# Designing a nanobody against a DUF1905 protein

The binder covers a patch of strands and loops on the target, a DUF1905 domain-containing protein from Micrococcales. This surface offers a positively charged lysine and arginine among nonpolar side chains and small polar ones.

Target sequence: MEALEHTFSTVLVGDMGPHRWTCAIVEGSPEILGTGKAVRVRADIDGVITLTSLLPYRGRHMLPVKQAILNEIGKTAGDTVRVTIIGA

Starting nanobody (VHH) sequence: QVQLVESGGGLVQPGGSLRLSCAASGFTFSTYSMNWVRQPPGKGLEWVSGIDDDSEFIVYADSVEGRFTIIRDNDKKMVYLQMTSLKTEDTAVYYCAKDREEGANPFFGDVRHEGQGTQVTVSS

Predicted complex (target, then binder):
């Protein structure tokens, strides 16, 4: 996990989990992170920095995005975001 | 400085319920994620649940999901853990924990505890 920096673009997925979160799915993440378990990361989402965790999801990880961040970047589920994940 | 005071623990039978409370002071409570962690007898700390500053993101360890509910009250600077369907493996000292960074989303792992904790014993 040290020196991790992984940038990708993805489409935000809505209605994730029982609380209907909006998430970015991190493809190939177990290999990138070195684990299938939850991992604390720093994420840059369209230029907005947040400290969060990547949560296990169907053999990958999901990055839940707070509504305040979605509002700031003017996006919602179905929109594309650029995500940079930096190891904590 | 930072103070977290846990209470509400006790001795209960399997299947019972308890509500833990955590009173916070000495920091800007409303801008930090909060967690519950526990230490079973003779074991290390185990993360239980976390909640972000505005209760938008709430997460649970697999072992407690569906049985425990974390709640926060920013006006009163309180965190609660409502526990139901308690099992003997839930026996532990329970601590609430402030996340290390302001504004961070809640999650597991590297949290610390500041208080003395509250003992929960589940035994028939």
């Amino acid at each position: 996990m040290e020196a991790l920096e992984h940038t990708f673009s993805t489409v935000l997925v809505g209605d994730m989990g029982p609380h209907r979160w909006t998430c970015a799915i991190v493809e190939g993440s177990p290999e990138i992170l070195g684990t299938g378990k939850a991992v604390r990361v720093r994420a840059d989402i369209d230029g907005v920095i947040t400290l969060t965790s990547l949560l296990p999801y169907r053999g990958r990880h999901m990055l839940p995005v707070k509504q305040a961040i979605l509002n700031e970047i003017g996006k919602t589920a179905g929109d594309t975001v650029r995500v940079t994940i930096i190891g904590a | 400085q930072v103070q977290l005071v846990e209470s509400g623990g006790g001795l209960v039978q399997p299947g019972g319920s308890l509500r833990l409370s955590c009173a916070a002071s000495g920091f800007t409570f409303s801008t930090y994620s909060m967690n519950w962690v526990r230490q079973p007898p003779g074991k290390g700390l185990e993360w239980v649940s976390g909640i972000d500053d505005d209760s938008e993101f709430i997460v649970y360890a697999d072992s407690v999901e569906g049985r425990f509910t974390i709640i926060r009250d920013n006006d009163k600077k309180m965190v609660y853990l409502q526990m139901t369907s308690l099992k003997t493996e839930d026996t532990a000292v329970y601590y609430c924990a402030k996340d290390r960074e302001e504004g961070a989303n809640p999650f597991f792992g590297d949290v610390r505890h500041e208080g003395q904790g509250t003992q929960v014993t589940v035994s028939s």

Every structure and binding effect described here is predicted by computation, not measured. Each mutant is made from the working design, the best one so far, and is compared with it.

1. What does Glu56Asp + Ile58Leu do? Binder Glu56 forms a salt bridge with target Lys66 and hydrogen bonds with Trp21 and Gln67, while Ile58 grazes target His19 and Trp21. The predicted effect is negative, and the mutant cannot be placed reliably on the target. The shorter aspartate may fall short of its partners, but either change could be responsible.

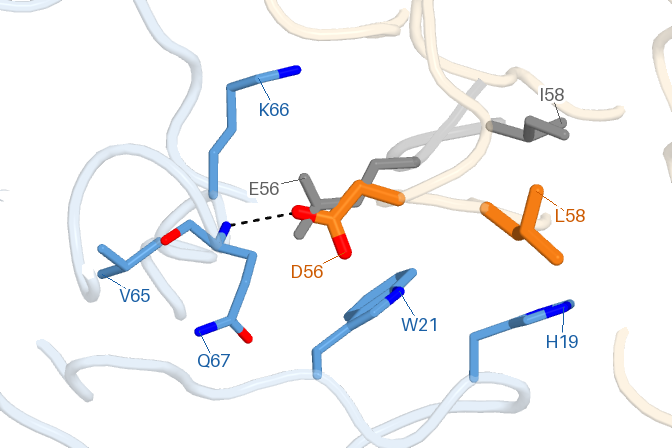
Glu56Asp + Ile58Leu, with old side chains in gray, new ones in orange, and target His19, Trp21, Lys66 and Gln67 in blue. Only one of the repeated predictions is pictured each time, with dashes for its possible hydrogen bonds; the text goes by what most predictions agree on, which may be fewer bonds.

2. Binder Asp99 makes a salt bridge with target Arg40, so how does Asp99Gln fare? It has a negative predicted effect. No dependable model of the complex emerges, although a neutral amide would presumably be a poorer partner for the arginine.

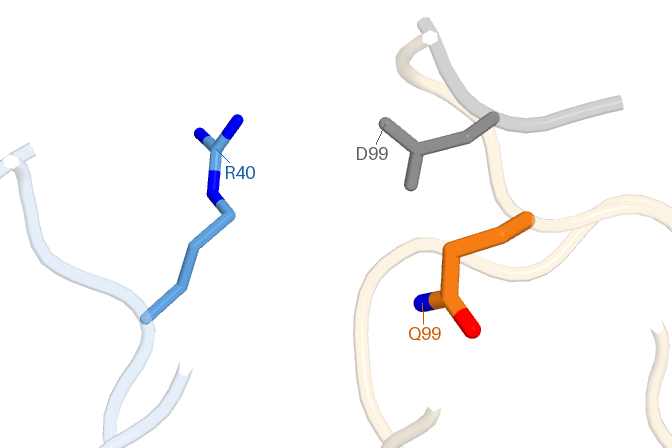
Asp99Gln beside target Arg40.

3. What follows from Phe57Asn + Phe108Pro? Binder Phe57 rests against target Trp21, Pro64, Val65 and Lys66, and Phe108 against target Ala38. Together the changes have a negative predicted effect. The binder's placement becomes uncertain, and this mutant alone cannot tell us which change is at fault.

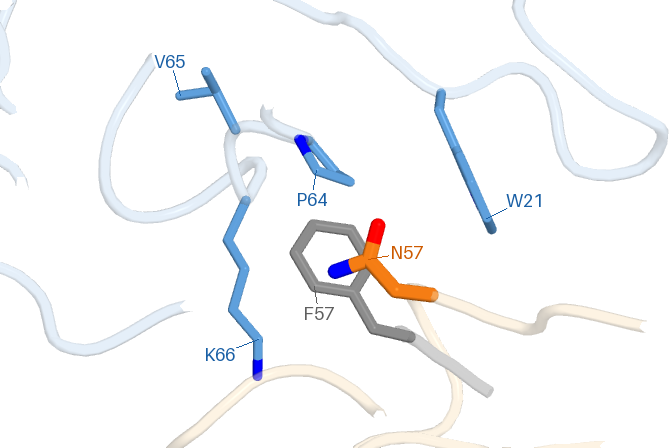
Phe57Asn among target Trp21, Pro64, Val65 and Lys66.

4. How does the design respond to Glu101Tyr + Asn105Gln? Binder Glu101 lies against target Leu51, while Asn105 hydrogen bonds to target Thr52 and, backbone to backbone, to Leu51. The predicted effect is positive, and both changes enter the working design. The old contacts persist, and Gln105 adds a backbone hydrogen bond to target Arg40 and packing against Lys66. Glutamine's reach or tyrosine's nonpolar ring may help, but their contributions cannot be separated.

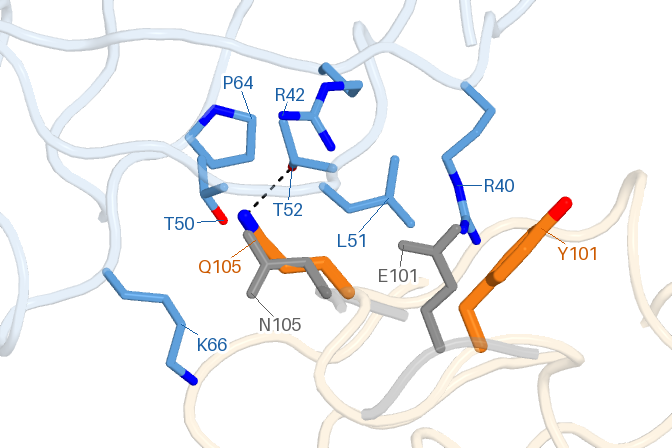
Glu101Tyr + Asn105Gln near target Arg40, Leu51, Thr52 and Lys66.

5. What about Phe108Pro alone, which replaces the ring touching target Ala38? Here the predicted effect is strongly positive, and the change is kept. Pro108 touches both Ala38 and target Leu55, and binder Tyr101 gains contact with target Arg40. Proline probably steadies the loop in a shape that fits. This casts suspicion on Phe57Asn in the third mutant, though the working design has changed since then.

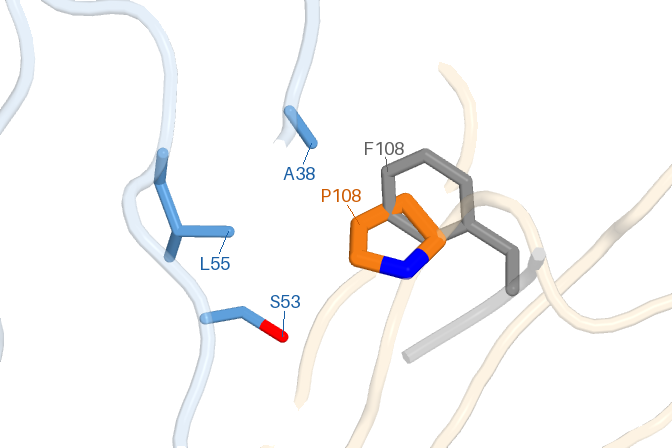
Phe108Pro with target Ala38, Ser53 and Leu55.

6. Binder Asp54 forms a salt bridge with target Lys66; what happens with Asp54Trp? A large negative effect is predicted. Tryptophan finds no lasting contact, and binder Glu56 also loses its salt bridge to Lys66, suggesting that the acidic residues around this lysine work as a group.

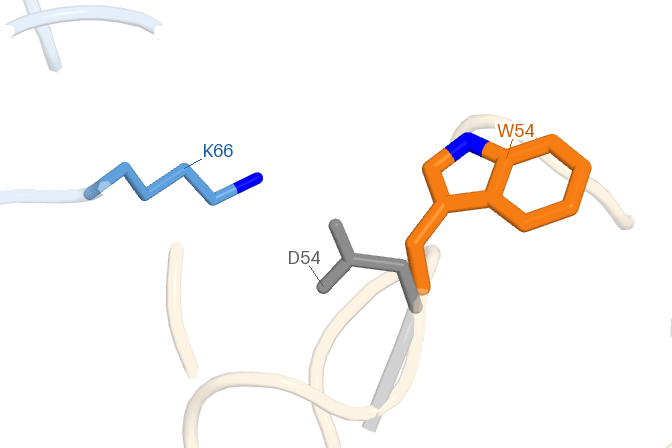
Asp54Trp beside target Lys66.

7. What does Ala104Met do, where the binder's small alanine sits against target Leu51? Its predicted effect is strongly negative. Methionine touches target Arg40, Leu51 and Thr52, and binder Asp110 gains a salt bridge with Arg40. However, binder Tyr101 leaves Leu51, and Gln105 loses its links to Arg40 and Lys66. The larger side chain seems to make its contacts at its neighbors' expense.

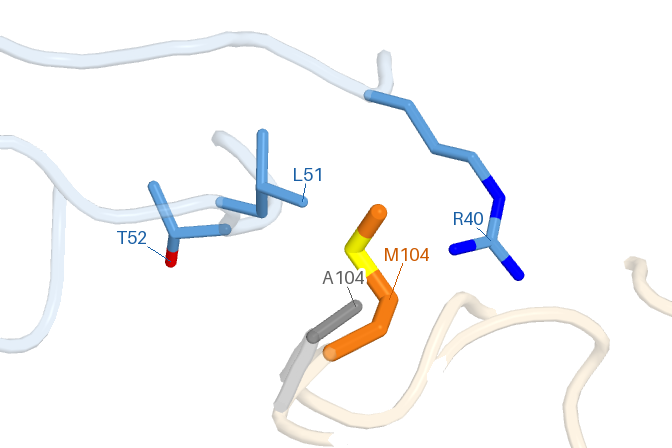
Ala104Met with target Arg40, Leu51 and Thr52.

8. Binder Phe107 lies across target Ala38, Val39 and Arg40, so what comes of Phe107Thr? The predicted effect is negative. Threonine hydrogen bonds to target Arg40 and Ser53 but no longer covers Ala38 or Val39. Binder Val59 also parts from target Trp21, and Tyr101 from Arg40. The new hydrogen bonds apparently do not repay the lost packing.

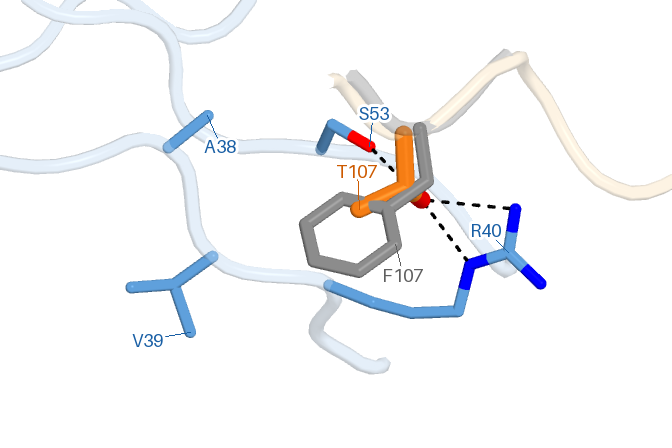
Phe107Thr near target Ala38, Val39, Arg40 and Ser53.

9. How does Asp54Ile fare, putting a branched hydrocarbon in place of an acid paired with target Lys66? The prediction is a negative effect. Isoleucine only brushes the lysine, and the salt bridge from binder Glu56 disappears again. Since isoleucine is much smaller than tryptophan, the missing charge is a likelier shared cause than bulk.

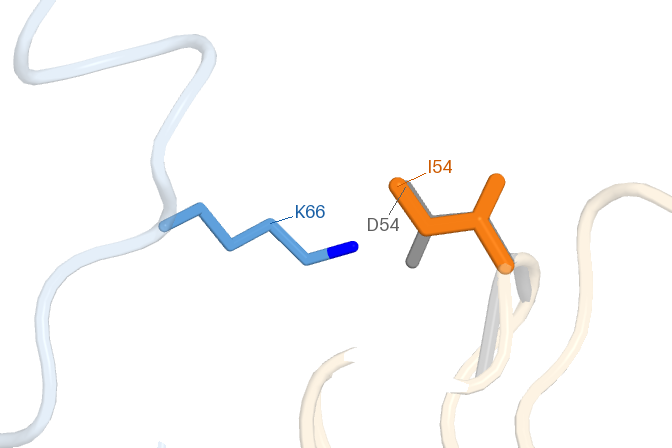
Asp54Ile beside target Lys66.

10. What if Ala104Leu enlarges the side chain that meets target Leu51? The predicted effect is negative by a wide margin. Leu104 makes only glancing contact with Leu51, binder Tyr101 comes off target Arg40, and Gln105 loses its backbone pairing with Leu51 and its contact with Lys66. As with methionine, the extra volume probably pushes the loop out of place.

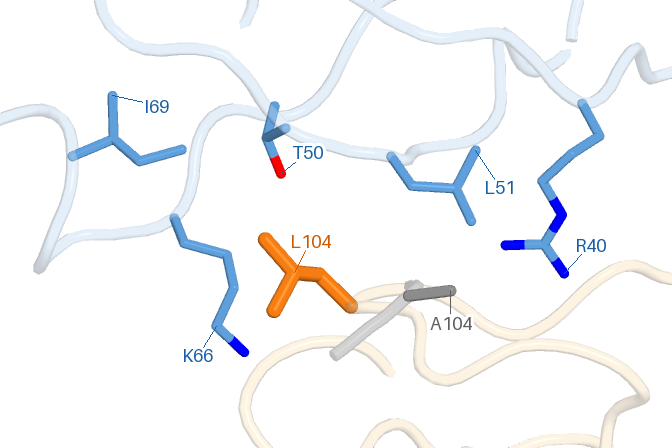
Ala104Leu with target Arg40, Thr50, Leu51 and Lys66.

11. With Asp54Tyr, how does a ring bearing a hydroxyl compare with the acid that bridges to target Lys66? The exchange has a negative predicted effect. Tyrosine makes no consistent contact, and binder Glu56 once more loses its salt bridge. A polar group on a large neutral side chain appears to be no substitute for the charge.

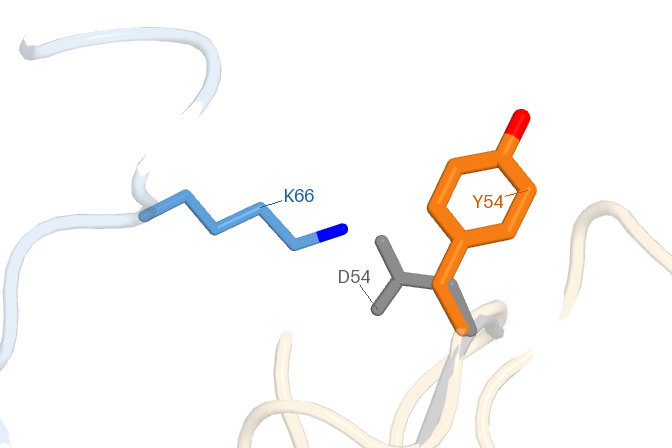
Asp54Tyr beside target Lys66.

12. Binder Pro108 touches target Ala38 and Leu55; what does Pro108Gln bring? A negative effect is predicted. Glutamine keeps Ala38 but misses Leu55, and binder Tyr101 loses target Arg40. Those are the very contacts that arrived with proline, which supports the idea that its ring shapes the loop.

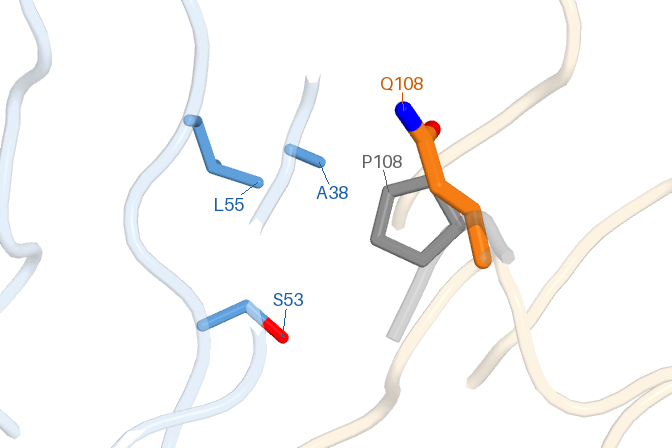
Pro108Gln with target Ala38, Ser53 and Leu55.

13. What happens when Asp52Gln replaces another binder acid that forms a salt bridge with target Lys66? The predicted effect is strongly negative. Gln52 scarcely reaches the lysine, binder Asp53 loses its own salt bridge to it, and Gln105 no longer rests against it. Asp52 may help hold the lysine where these other residues can meet it.

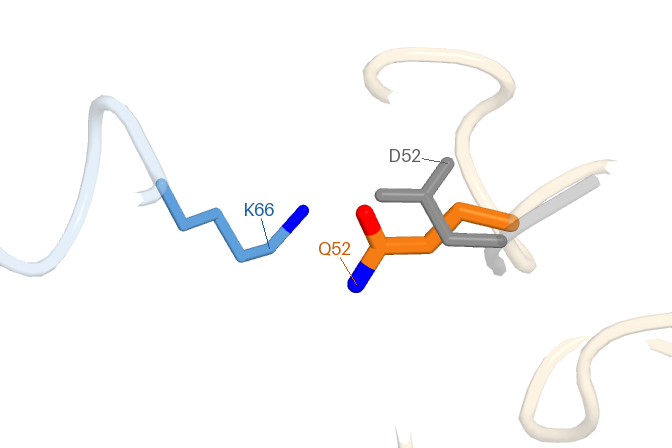
Asp52Gln beside target Lys66.

14. How does Phe107Leu affect the design, given that the ring covers target Ala38, Val39 and Arg40? The predicted effect is positive, so leucine joins the working design. It touches the same residues, although binder Val59 loses contact with target Trp21. Unlike threonine, leucine preserves the nonpolar cover, but the contacts do not explain its advantage over phenylalanine.

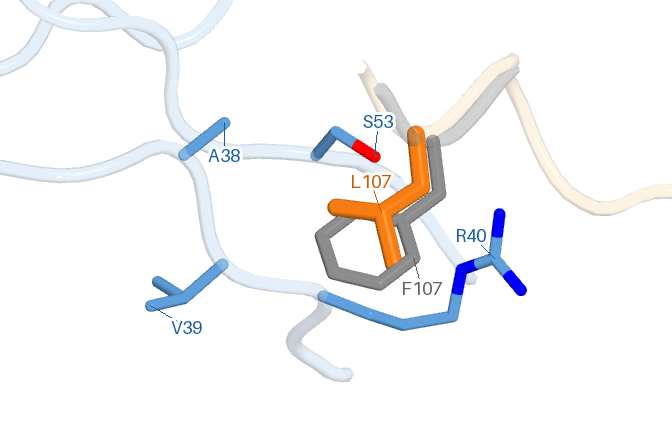
Phe107Leu near target Ala38, Val39, Arg40 and Ser53.

15. What results from Asp99Gly, which removes the side chain paired with target Arg40? The prediction is a large negative effect. Glycine has no stable contact with the target. Both replacements at this position remove the charge, the likely common cause, and glycine may also loosen the loop.

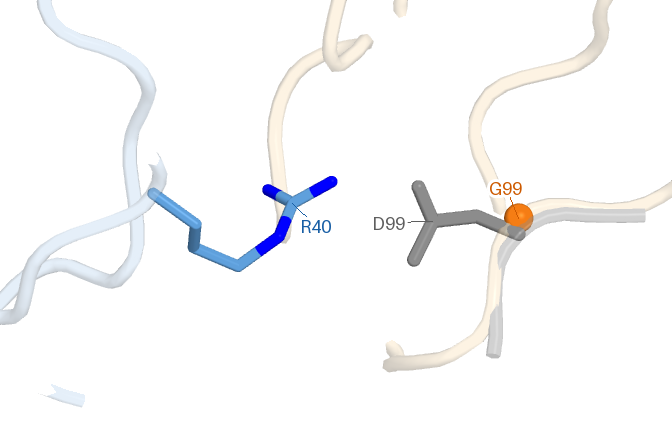
Asp99Gly beside target Arg40.

16. What does an acid do in Pro108Glu, where proline meets target Ala38 and Leu55? Its predicted effect is strongly negative. Glutamate just skims Ala38 and loses Leu55, while binder Tyr101 again separates from target Arg40. Beyond giving up proline's rigidity, placing a charge by this nonpolar patch may explain why it fares worse than glutamine did.

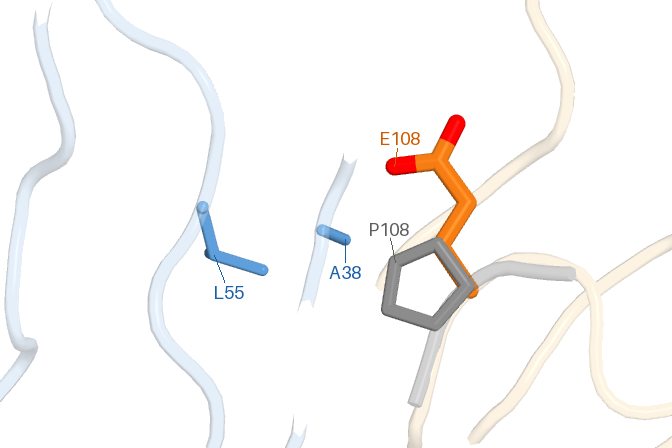
Pro108Glu with target Ala38 and Leu55.

17. The backbone of binder Pro106 hydrogen bonds to target Ser53, so what does Pro106Asn do? The predicted effect is large and negative. Asparagine bonds to target Thr52 and touches Ser53 and Pro64, while binder Val59 regains Trp21 and Gln105 bonds to target Thr50. Yet backbone hydrogen bonds vanish from position 106 to Ser53, Glu56 to Trp21 and Gln105 to Arg40, and Leu107 leaves target Ala38. A more flexible loop probably settles in a less favorable position.

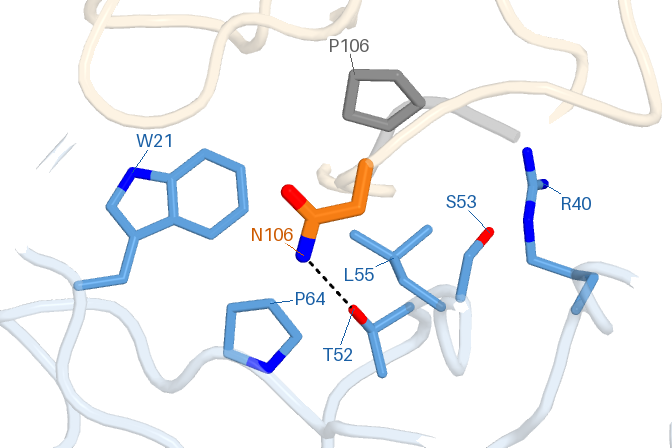
Pro106Asn with target Trp21, Arg40, Thr52, Ser53 and Pro64.

The best design overall carries Glu101Tyr + Asn105Gln + Phe107Leu + Phe108Pro. Relative to the start, the combined predicted effect is strongly positive, and the interface is modelled with confidence.

Final sequence: QVQLVESGGGLVQPGGSLRLSCAASGFTFSTYSMNWVRQPPGKGLEWVSGIDDDSEFIVYADSVEGRFTIIRDNDKKMVYLQMTSLKTEDTAVYYCAKDRYEGAQPLPGDVRHEGQGTQVTVSS

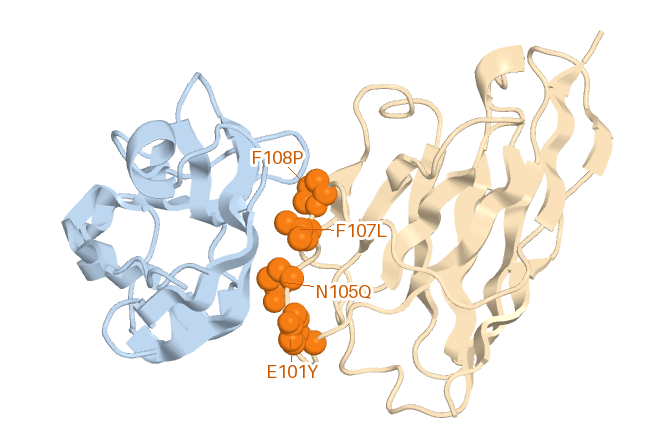
The whole final complex, with the target in pale blue, the binder in pale orange and the side chains that differ from the start as orange spheres.

Against this target, the predictions favor acids facing the positive charges. Binder Asp52, Asp53, Asp54 and Glu56 gather around target Lys66, and Asp99 pairs with target Arg40. Every neutral replacement tried at 52, 54 or 99 is unfavorable. Binder Phe57 covers target Trp21 and Pro64 through Lys66; it and Glu56 look worth keeping, though neither is changed alone.

In the binder's long loop, the predictions favor compact nonpolar side chains: alanine at 104 against target Leu51, leucine at 107 over Ala38 through Arg40, and prolines at 106 and 108, by Ser53 and Leu55 respectively. Binder Tyr101 and Gln105 are favored as a pair, each contacting target Arg40 and Leu51. The things to avoid are bulk at 104, polar replacements at 106 through 108, and new side-chain contacts that come at the cost of backbone hydrogen bonds to the target.